# Designing a nanobody against Spx

The target was the transcriptional regulator Spx from Lactococcus taiwanensis.

Target sequence: MIKFYFTTSSGSCRKAKAWLLKNNLPFEEINLKTTRLTKEELLHILSLTQNGTHEIISKGGKAYKSLSVDLEQMTLNELFDVLNQNRLLLKRPLLVDEDRLLIGYNEDDIRKFIPRHIRRIHKAQIDQQLSQEILQYN

Starting nanobody, numbered sequentially along the chain: EVQLVESGGGLVQPGGSLRLSCAASGGLRSIKAIGWFRQAPGKEREFVAAIILKNRLTAYADSVKGRFTISADNSKNTAYLQMNSLKPEDTAVYYCAKNLYSDNKDWGQGTLVTVSS

The two are predicted to dock like this:
Amino acid sequence: MIKFYFTTSSGSCRKAKAWLLKNNLPFEEINLKTTRLTKEELLHILSLTQNGTHEIISKGGKAYKSLSVDLEQMTLNELFDVLNQNRLLLKRPLLVDEDRLLIGYNEDDIRKFIPRHIRRIHKAQIDQQLSQEILQYN
Amino acid sequence: EVQLVESGGGLVQPGGSLRLSCAASGGLRSIKAIGWFRQAPGKEREFVAAIILKNRLTAYADSVKGRFTISADNSKNTAYLQMNSLKPEDTAVYYCAKNLYSDNKDWGQGTLVTVSS
């Protein structure tokens, strides 16, 4: 089950939701303005990052600029408290499942959430179609 | 698939210490994070501690912070929960899990910790 962390005011979140619906992928919506993160959720998300905390933090907004301490120096418990006081510090959208994390909308990277068996079926259909087209021109 | 097996539980007096072990079949290299959870009788399962194996970042439930320490030893394919200054409220069955994401974890039998007042 994909967890979709979003805000209603974000165009990137709307694009990601539309993509999930178009591809008939089940997901759980988690509104960042109304839902607190658990320590378990934050740790799972961070475990899927390449370089840790800075990948998931939005640095361009007022929330980040008002911080008096460097996020890289915080303990995870401190980070958890800061994020739950202002969840708009998180980049949006976040798409998360057991093994995969997408930070922000990217039309190519989001495709990694399509199940492998579906991707294999699509590849086989494409390969069969290409083979038929080649035979037509020979 | 990696399987996790808990051990190290037992009966201990208040103020005592125990170390729980979480052994990983197939090793720790394929695991991104390990968490400890506990369930007391009549209560829901709750988060205790977790470690992100790549960078060794840790987090703890407020009720155990300063008393419990999570660690991992890749050479032994085992994560540990060192529990100090134990209280009767710590009495529970303790579980480890590699999947911090799913609400439907395949829980094992766990290891029982009893802190006798």
């Amino acid at each position: 089950m994909i967890k979709f962390y979003f805000t209603t005011s974000s165009g990137s979140c709307r694009k990601a939701k539309a993509w999930l619906l178009k591809n008939n992928l089940p997901f759980e919506e988690i509104n960042l303005k109304t839902t607190r993160l658990t320590k378990e959720e934050l740790l799972h998300i961070l475990s899927l990052t390449q370089n840790g905390t800075h990948e998931i933090i939005s640095k361009g907004g007022k929330a980040y600029k008002s911080l008096s301490v460097d996020l890289e120096q915080m303990t995870l418990n401190e980070l958890f408290d800061v994020l739950n006081q202002n969840r708009l510090l998180l980049k949006r959208p976040l798409l998360v499942d057991e093994d995969r994390l997408l930070i922000g909308y990217n039309e190519d990277d989001i495709r990694k959430f399509i199940p492998r068996h579906i991707r294999r079926i699509h590849k086989a259909q494409i390969d069969q179609q290409l083979s038929q087209e080649i035979l037509q021109y020979n | 698939e990696v399987q996790l097996v808990e051990s190290g539980g037992g009966l201990v007096q208040p103020g005592g210490s125990l170390r729980l072990s979480c052994a990983a079949s197939g090793g720790l290299r394929s695991i991104k994070a390990i968490g400890w959870f506990r369930q007391a009788p009549g209560k829901e399962r709750e988060f205790v501690a977790a470690i992100i194996l790549k960078n060794r970042l840790t987090a703890y439930a407020d009720s155990v912070k300063g008393r419990f320490t999570i660690s991992a030893d890749n050479s032994k394919n085992t994560a540990y929960l060192q529990m100090n200054s134990l209280k009767p409220e710590d009495t529970a069955v303790y579980y480890c899990a590699k999947n911090l994401y799913s609400d439907n974890k395949d829980w094992g039998q766990g290891t029982l910790v009893t802190v006798s007042s």

None of these binders was made or assayed, and all structures and effects on binding are predictions.

## CDR1 and the base of CDR3

Round 1 changed the binder's K32Y, which scored far below the starting design, the first incumbent. This CDR1 lysine had rested against the target's S47 and L48, whereas the tyrosine variant could not be placed with confidence. A rigid ring may fit poorly where a slender, flexible chain had lain.

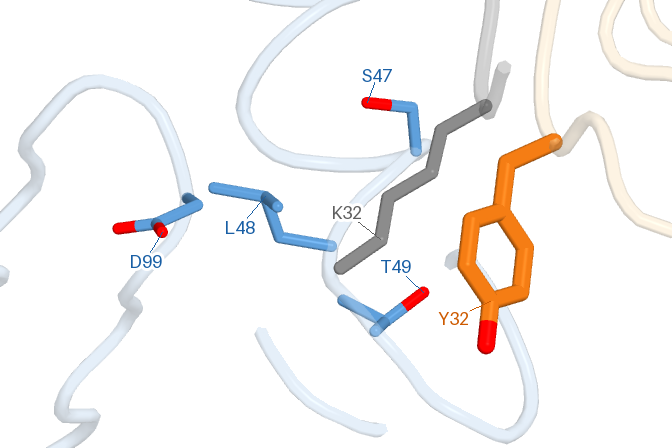
K32Y beside target S47 and L48, with the old side chain in gray, the new one in orange and target residues in blue. Throughout, dashed lines are the polar contacts of just the one model drawn; a bond that most other predictions lack is treated as absent in the text.

In round 2, N99G in CDR3 was predicted to diminish binding sharply. The asparagine had touched and hydrogen-bonded to the target's E98, and no reliable binding mode emerged with glycine. Removing the side chain also frees the backbone, so the cause may have been a looser loop.

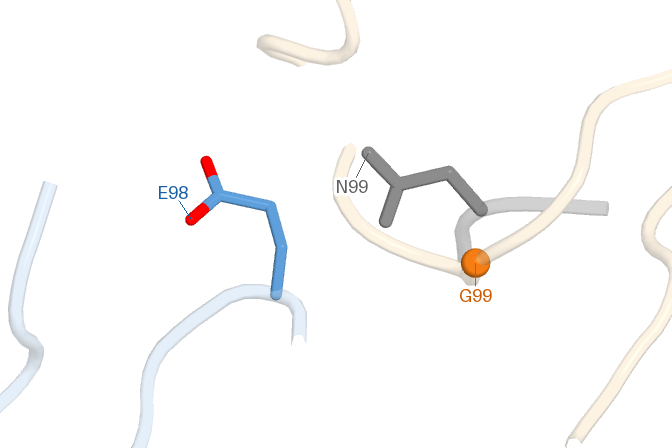
N99G near target E98.

## Binder positions 52 and 101

Round 3 paired I52V with Y101W, for a large predicted loss. In CDR2, I52 had packed against the target's helical residues L43, L46 and S47. In CDR3, Y101 had hydrogen-bonded to the backbone of target M1 while touching K3, H44, V96, D97 and E98. The variant's placement was uncertain, and this round alone could not separate the two changes.

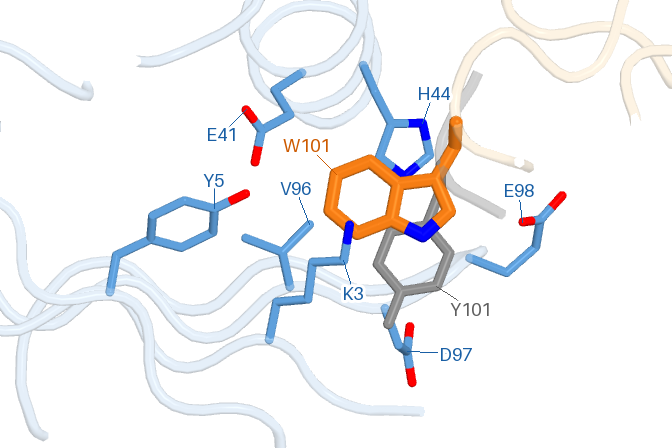
Y101W among target K3, H44, V96, D97 and E98.

N99G returned in round 4 alongside Y101K, and the pair scored far below the incumbent. Lysine might seem suited to the target's acidic D97 and E98, but no dependable complex was modelled. Since N99G had been very damaging by itself, little could be learned about the lysine.

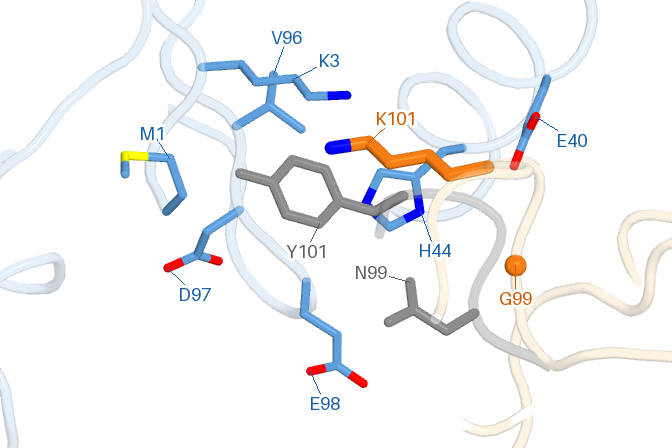
Y101K and N99G laid onto the incumbent's pose, near target M1, K3, H44, D97 and E98.

Round 5 tested I52V alone, and it was predicted to impair binding severely. Valine is only one carbon smaller than isoleucine, yet the binder lost its well-defined position. That carbon probably helped fill the space against target L43, L46 and S47, and its removal could have accounted for round 3.

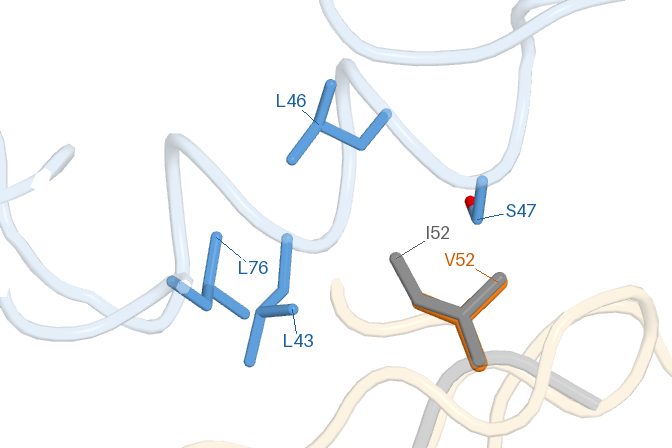
I52V facing target L43, L46 and S47.

The combination of I52L and Y101L in round 6 was predicted to be very harmful. Leucine kept the volume of I52 but moved its branch point, and at position 101 it offered neither a ring nor a hydroxyl. Either change could explain why the complex became uncertain.

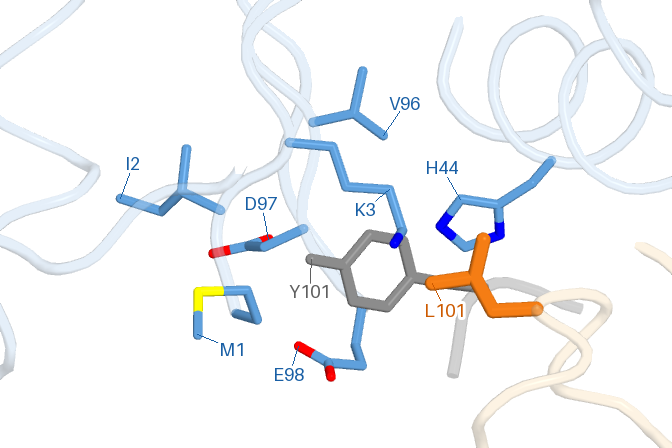
Y101L near target M1, K3, H44, V96 and E98.

## CDR3 and its neighboring loops

In round 7, L100R brought a large predicted loss. The binder's CDR3 leucine had packed against target L43, and the arginine variant had no trustworthy placement. A charged group was probably a poor partner for this nonpolar spot, even with target E40 nearby.

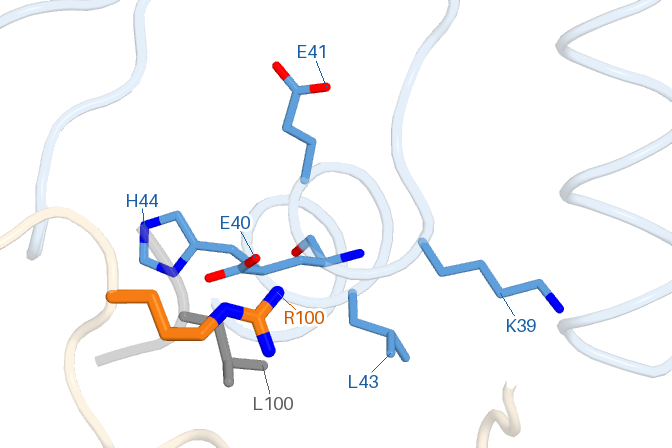
L100R laid onto the incumbent's pose, near target E40, L43 and H44.

Round 8 tried N99L, which scored far below the incumbent and left the binding mode unresolved. Leucine is roughly the shape of asparagine but bulkier and entirely nonpolar. Both features may have been unwelcome beside the carboxylate of target E98.

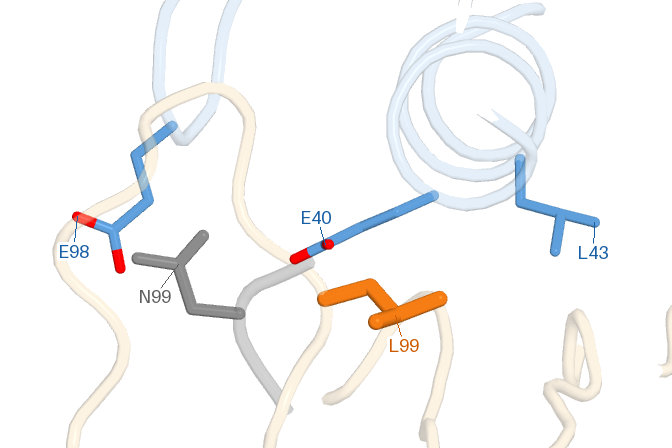
N99L laid onto the incumbent's pose, near target E40, L43 and E98.

Y101Q, the sole change in round 9, was predicted to impair binding, plainly though less severely than the preceding changes. Glutamine can form hydrogen bonds, but the variant settled into no convincing pose. Polarity alone apparently could not replace the broad ring that had lain against target K3, H44 and V96 through E98.

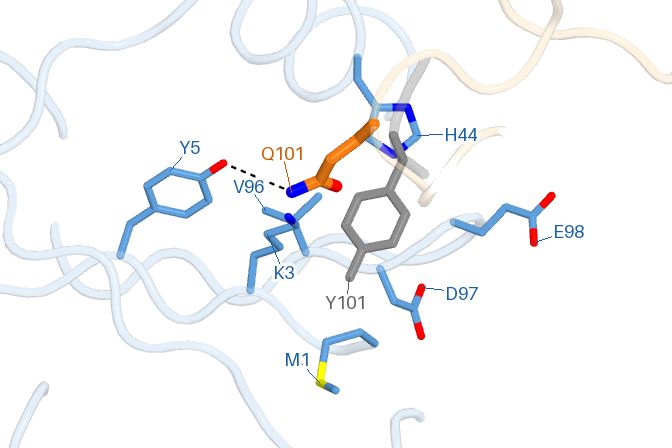
Y101Q among target M1, K3, H44, V96 and E98.

Round 10 combined L57V and Y101H, and was predicted to diminish binding greatly. Valine shortened the CDR2 side chain that had touched target L76, while histidine offered a smaller ring with less reach toward target M1. With the complex poorly defined, neither change could be singled out.

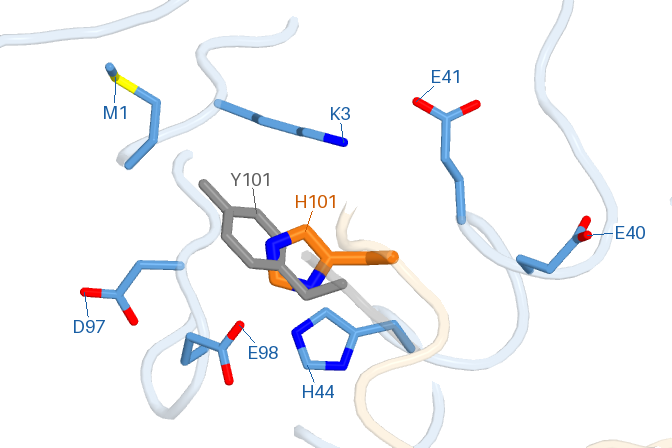
Y101H near target M1, K3, H44, D97 and E98.

A33H and Y101R, made together in round 11, scored far below the incumbent. The binder's A33, in CDR1, had only grazed target S47. Histidine may have crowded that spot, or arginine may have been a poor substitute for the tyrosine, but the model was too uncertain to tell.

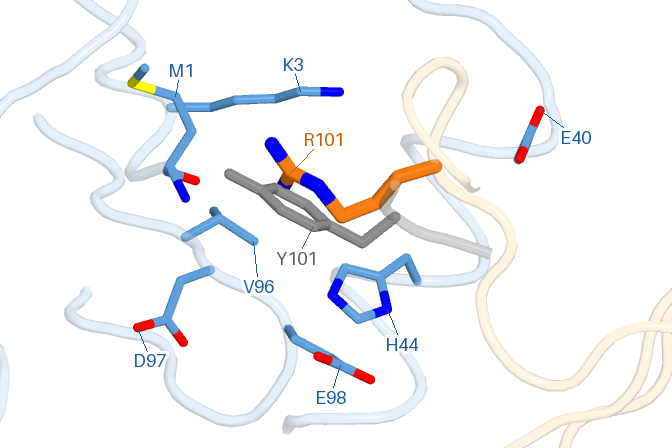
Y101R laid onto the incumbent's pose, near target M1, K3, H44, D97 and E98.

In round 12, L100F was predicted to be harmless, scoring about level with the incumbent, which stayed in place. Phenylalanine kept the contact with target L43 and also reached E40 and H44. Together with L100R, this suggested that nonpolar character mattered more here than exact size, and that extra contacts need not bring a gain.

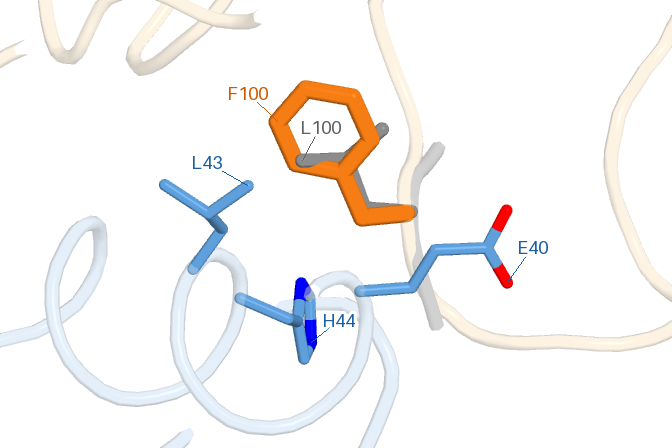
L100F against target E40, L43 and H44.

## The CDR2 and CDR3 edges of the interface

Round 13 introduced L57R, which was predicted to boost binding strongly and became the new incumbent. Leucine had simply packed against target L76. Arginine kept that contact and added hydrogen bonds to target T53 and the backbone of M74. It probably suited the site because its long stem could cover a nonpolar residue while its tip reached polar partners beyond.

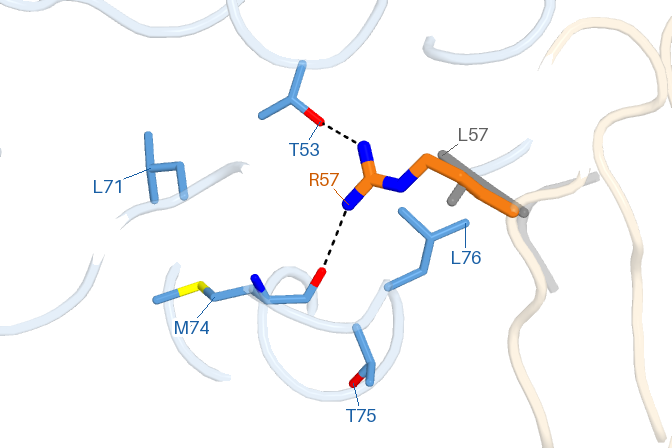
L57R with target T53, M74 and L76.

N99T followed in round 14, gave a clear predicted gain and was carried forward. Threonine gave up the hydrogen bond to target E98 and only brushed that residue and H44, while binder K32 lost its contact with target S47. These contacts did not explain the gain. Given the results with glycine and leucine, a small polar side chain may have supported the shape of CDR3, with the original hydrogen bond being dispensable.

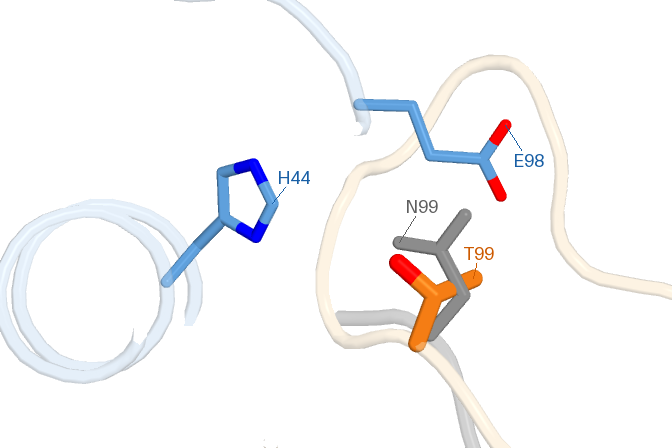
N99T near target H44 and E98.

In round 15, Y101P was predicted to be very harmful relative to the incumbent, which now carried R57 and T99. Proline touched target E40 and E41, abandoning tyrosine's hydrogen bond to M1 and its packing against K3, H44, D97 and E98. Binder L100 shifted from target L43 to E98, and binder S102 lost a hydrogen bond to target K3. New contacts from binder K32 to target S47 and binder A50 to target L43 did not compensate. Proline probably reshaped the loop as well as removing its main anchor.

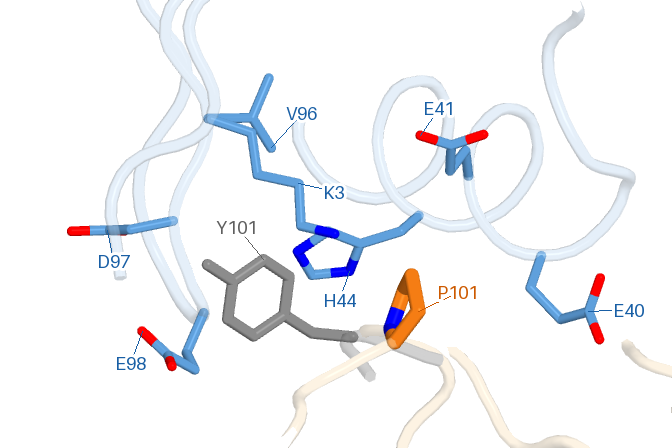
Y101P with target K3, E40, E41, H44 and E98.

Round 16 joined T58A with D103Y, and the pair was predicted to improve binding clearly, making it the incumbent. Position 58 in CDR2 stayed in only light contact with target L76 and N77. In CDR3, D103 had scarcely reached target M1, whereas tyrosine packed against M1 and K3 and hydrogen-bonded to E28. Binder F47 lost its contact with target L43. Replacing an acid with a hydrogen-bond donor near E28 was a plausible source of the gain, but neither change was tested alone.

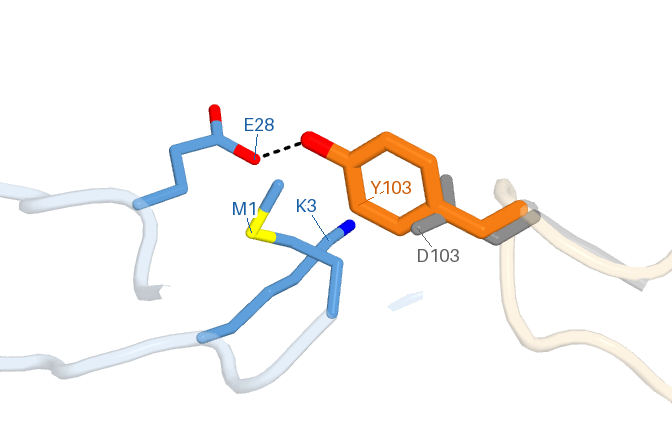
D103Y with target M1, K3 and E28.

A59W and L100I together, in round 17, produced a large predicted loss and were not kept. Binder A59 in CDR2 and L100 had both packed against target L43, with L100 also touching H44. The variant could not be positioned reliably. Tryptophan may have been too large for the alanine's space, although isoleucine's different branching could also have contributed.

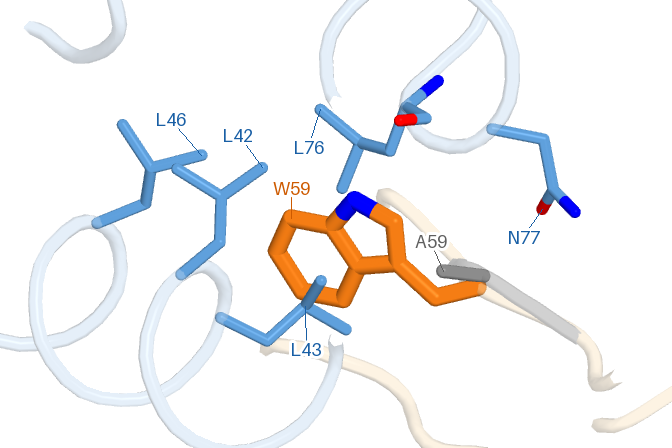
A59W laid onto the incumbent's pose, near target L43, L46, L76 and N77.

## The assembled interface

The best design carried L57R, T58A, N99T and D103Y. It scored far above the starting nanobody, and its interface was modelled with confidence.

Final sequence: EVQLVESGGGLVQPGGSLRLSCAASGGLRSIKAIGWFRQAPGKEREFVAAIILKNRRAAYADSVKGRFTISADNSKNTAYLQMNSLKPEDTAVYYCAKTLYSYNKDWGQGTLVTVSS

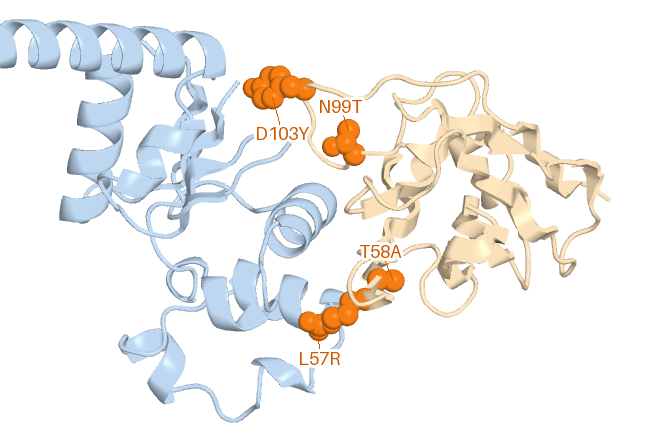
The final complex, with the target in pale blue, the binder in pale orange and the side chains that differ from the start as orange spheres.

## What Spx asks of a binder

The predictions favor close, mostly nonpolar packing along the target helix from L43 to L48. The binder supplied this with I52, a small A59, leucine or phenylalanine at 100, and the flexible chain of K32. Framework residues extended the modelled interface, with F37 and F47 against target E40, D62 in a salt bridge with target K39, and the backbone of Y60 bonded to target N77. Binder K105 formed another salt bridge, with target E40, though none of these supporting positions was varied.

At the edges, the predictions favor side chains that both pack and form hydrogen bonds. Binder R57 served target T53, M74 and L76, while Y101 spanned target M1, K3, H44, D97 and E98. Binder Y103, introduced together with A58, covered target M1 and K3 and reached E28. Position 99 did best with a small polar threonine, and in the final model binder N104 hydrogen-bonded to target E98.

The predictions argue against tyrosine at 32, shortening I52 to valine, glycine or leucine at 99, and arginine at 100. Every variant that replaced Y101 also scored lower, although only glutamine and proline were tested in isolation.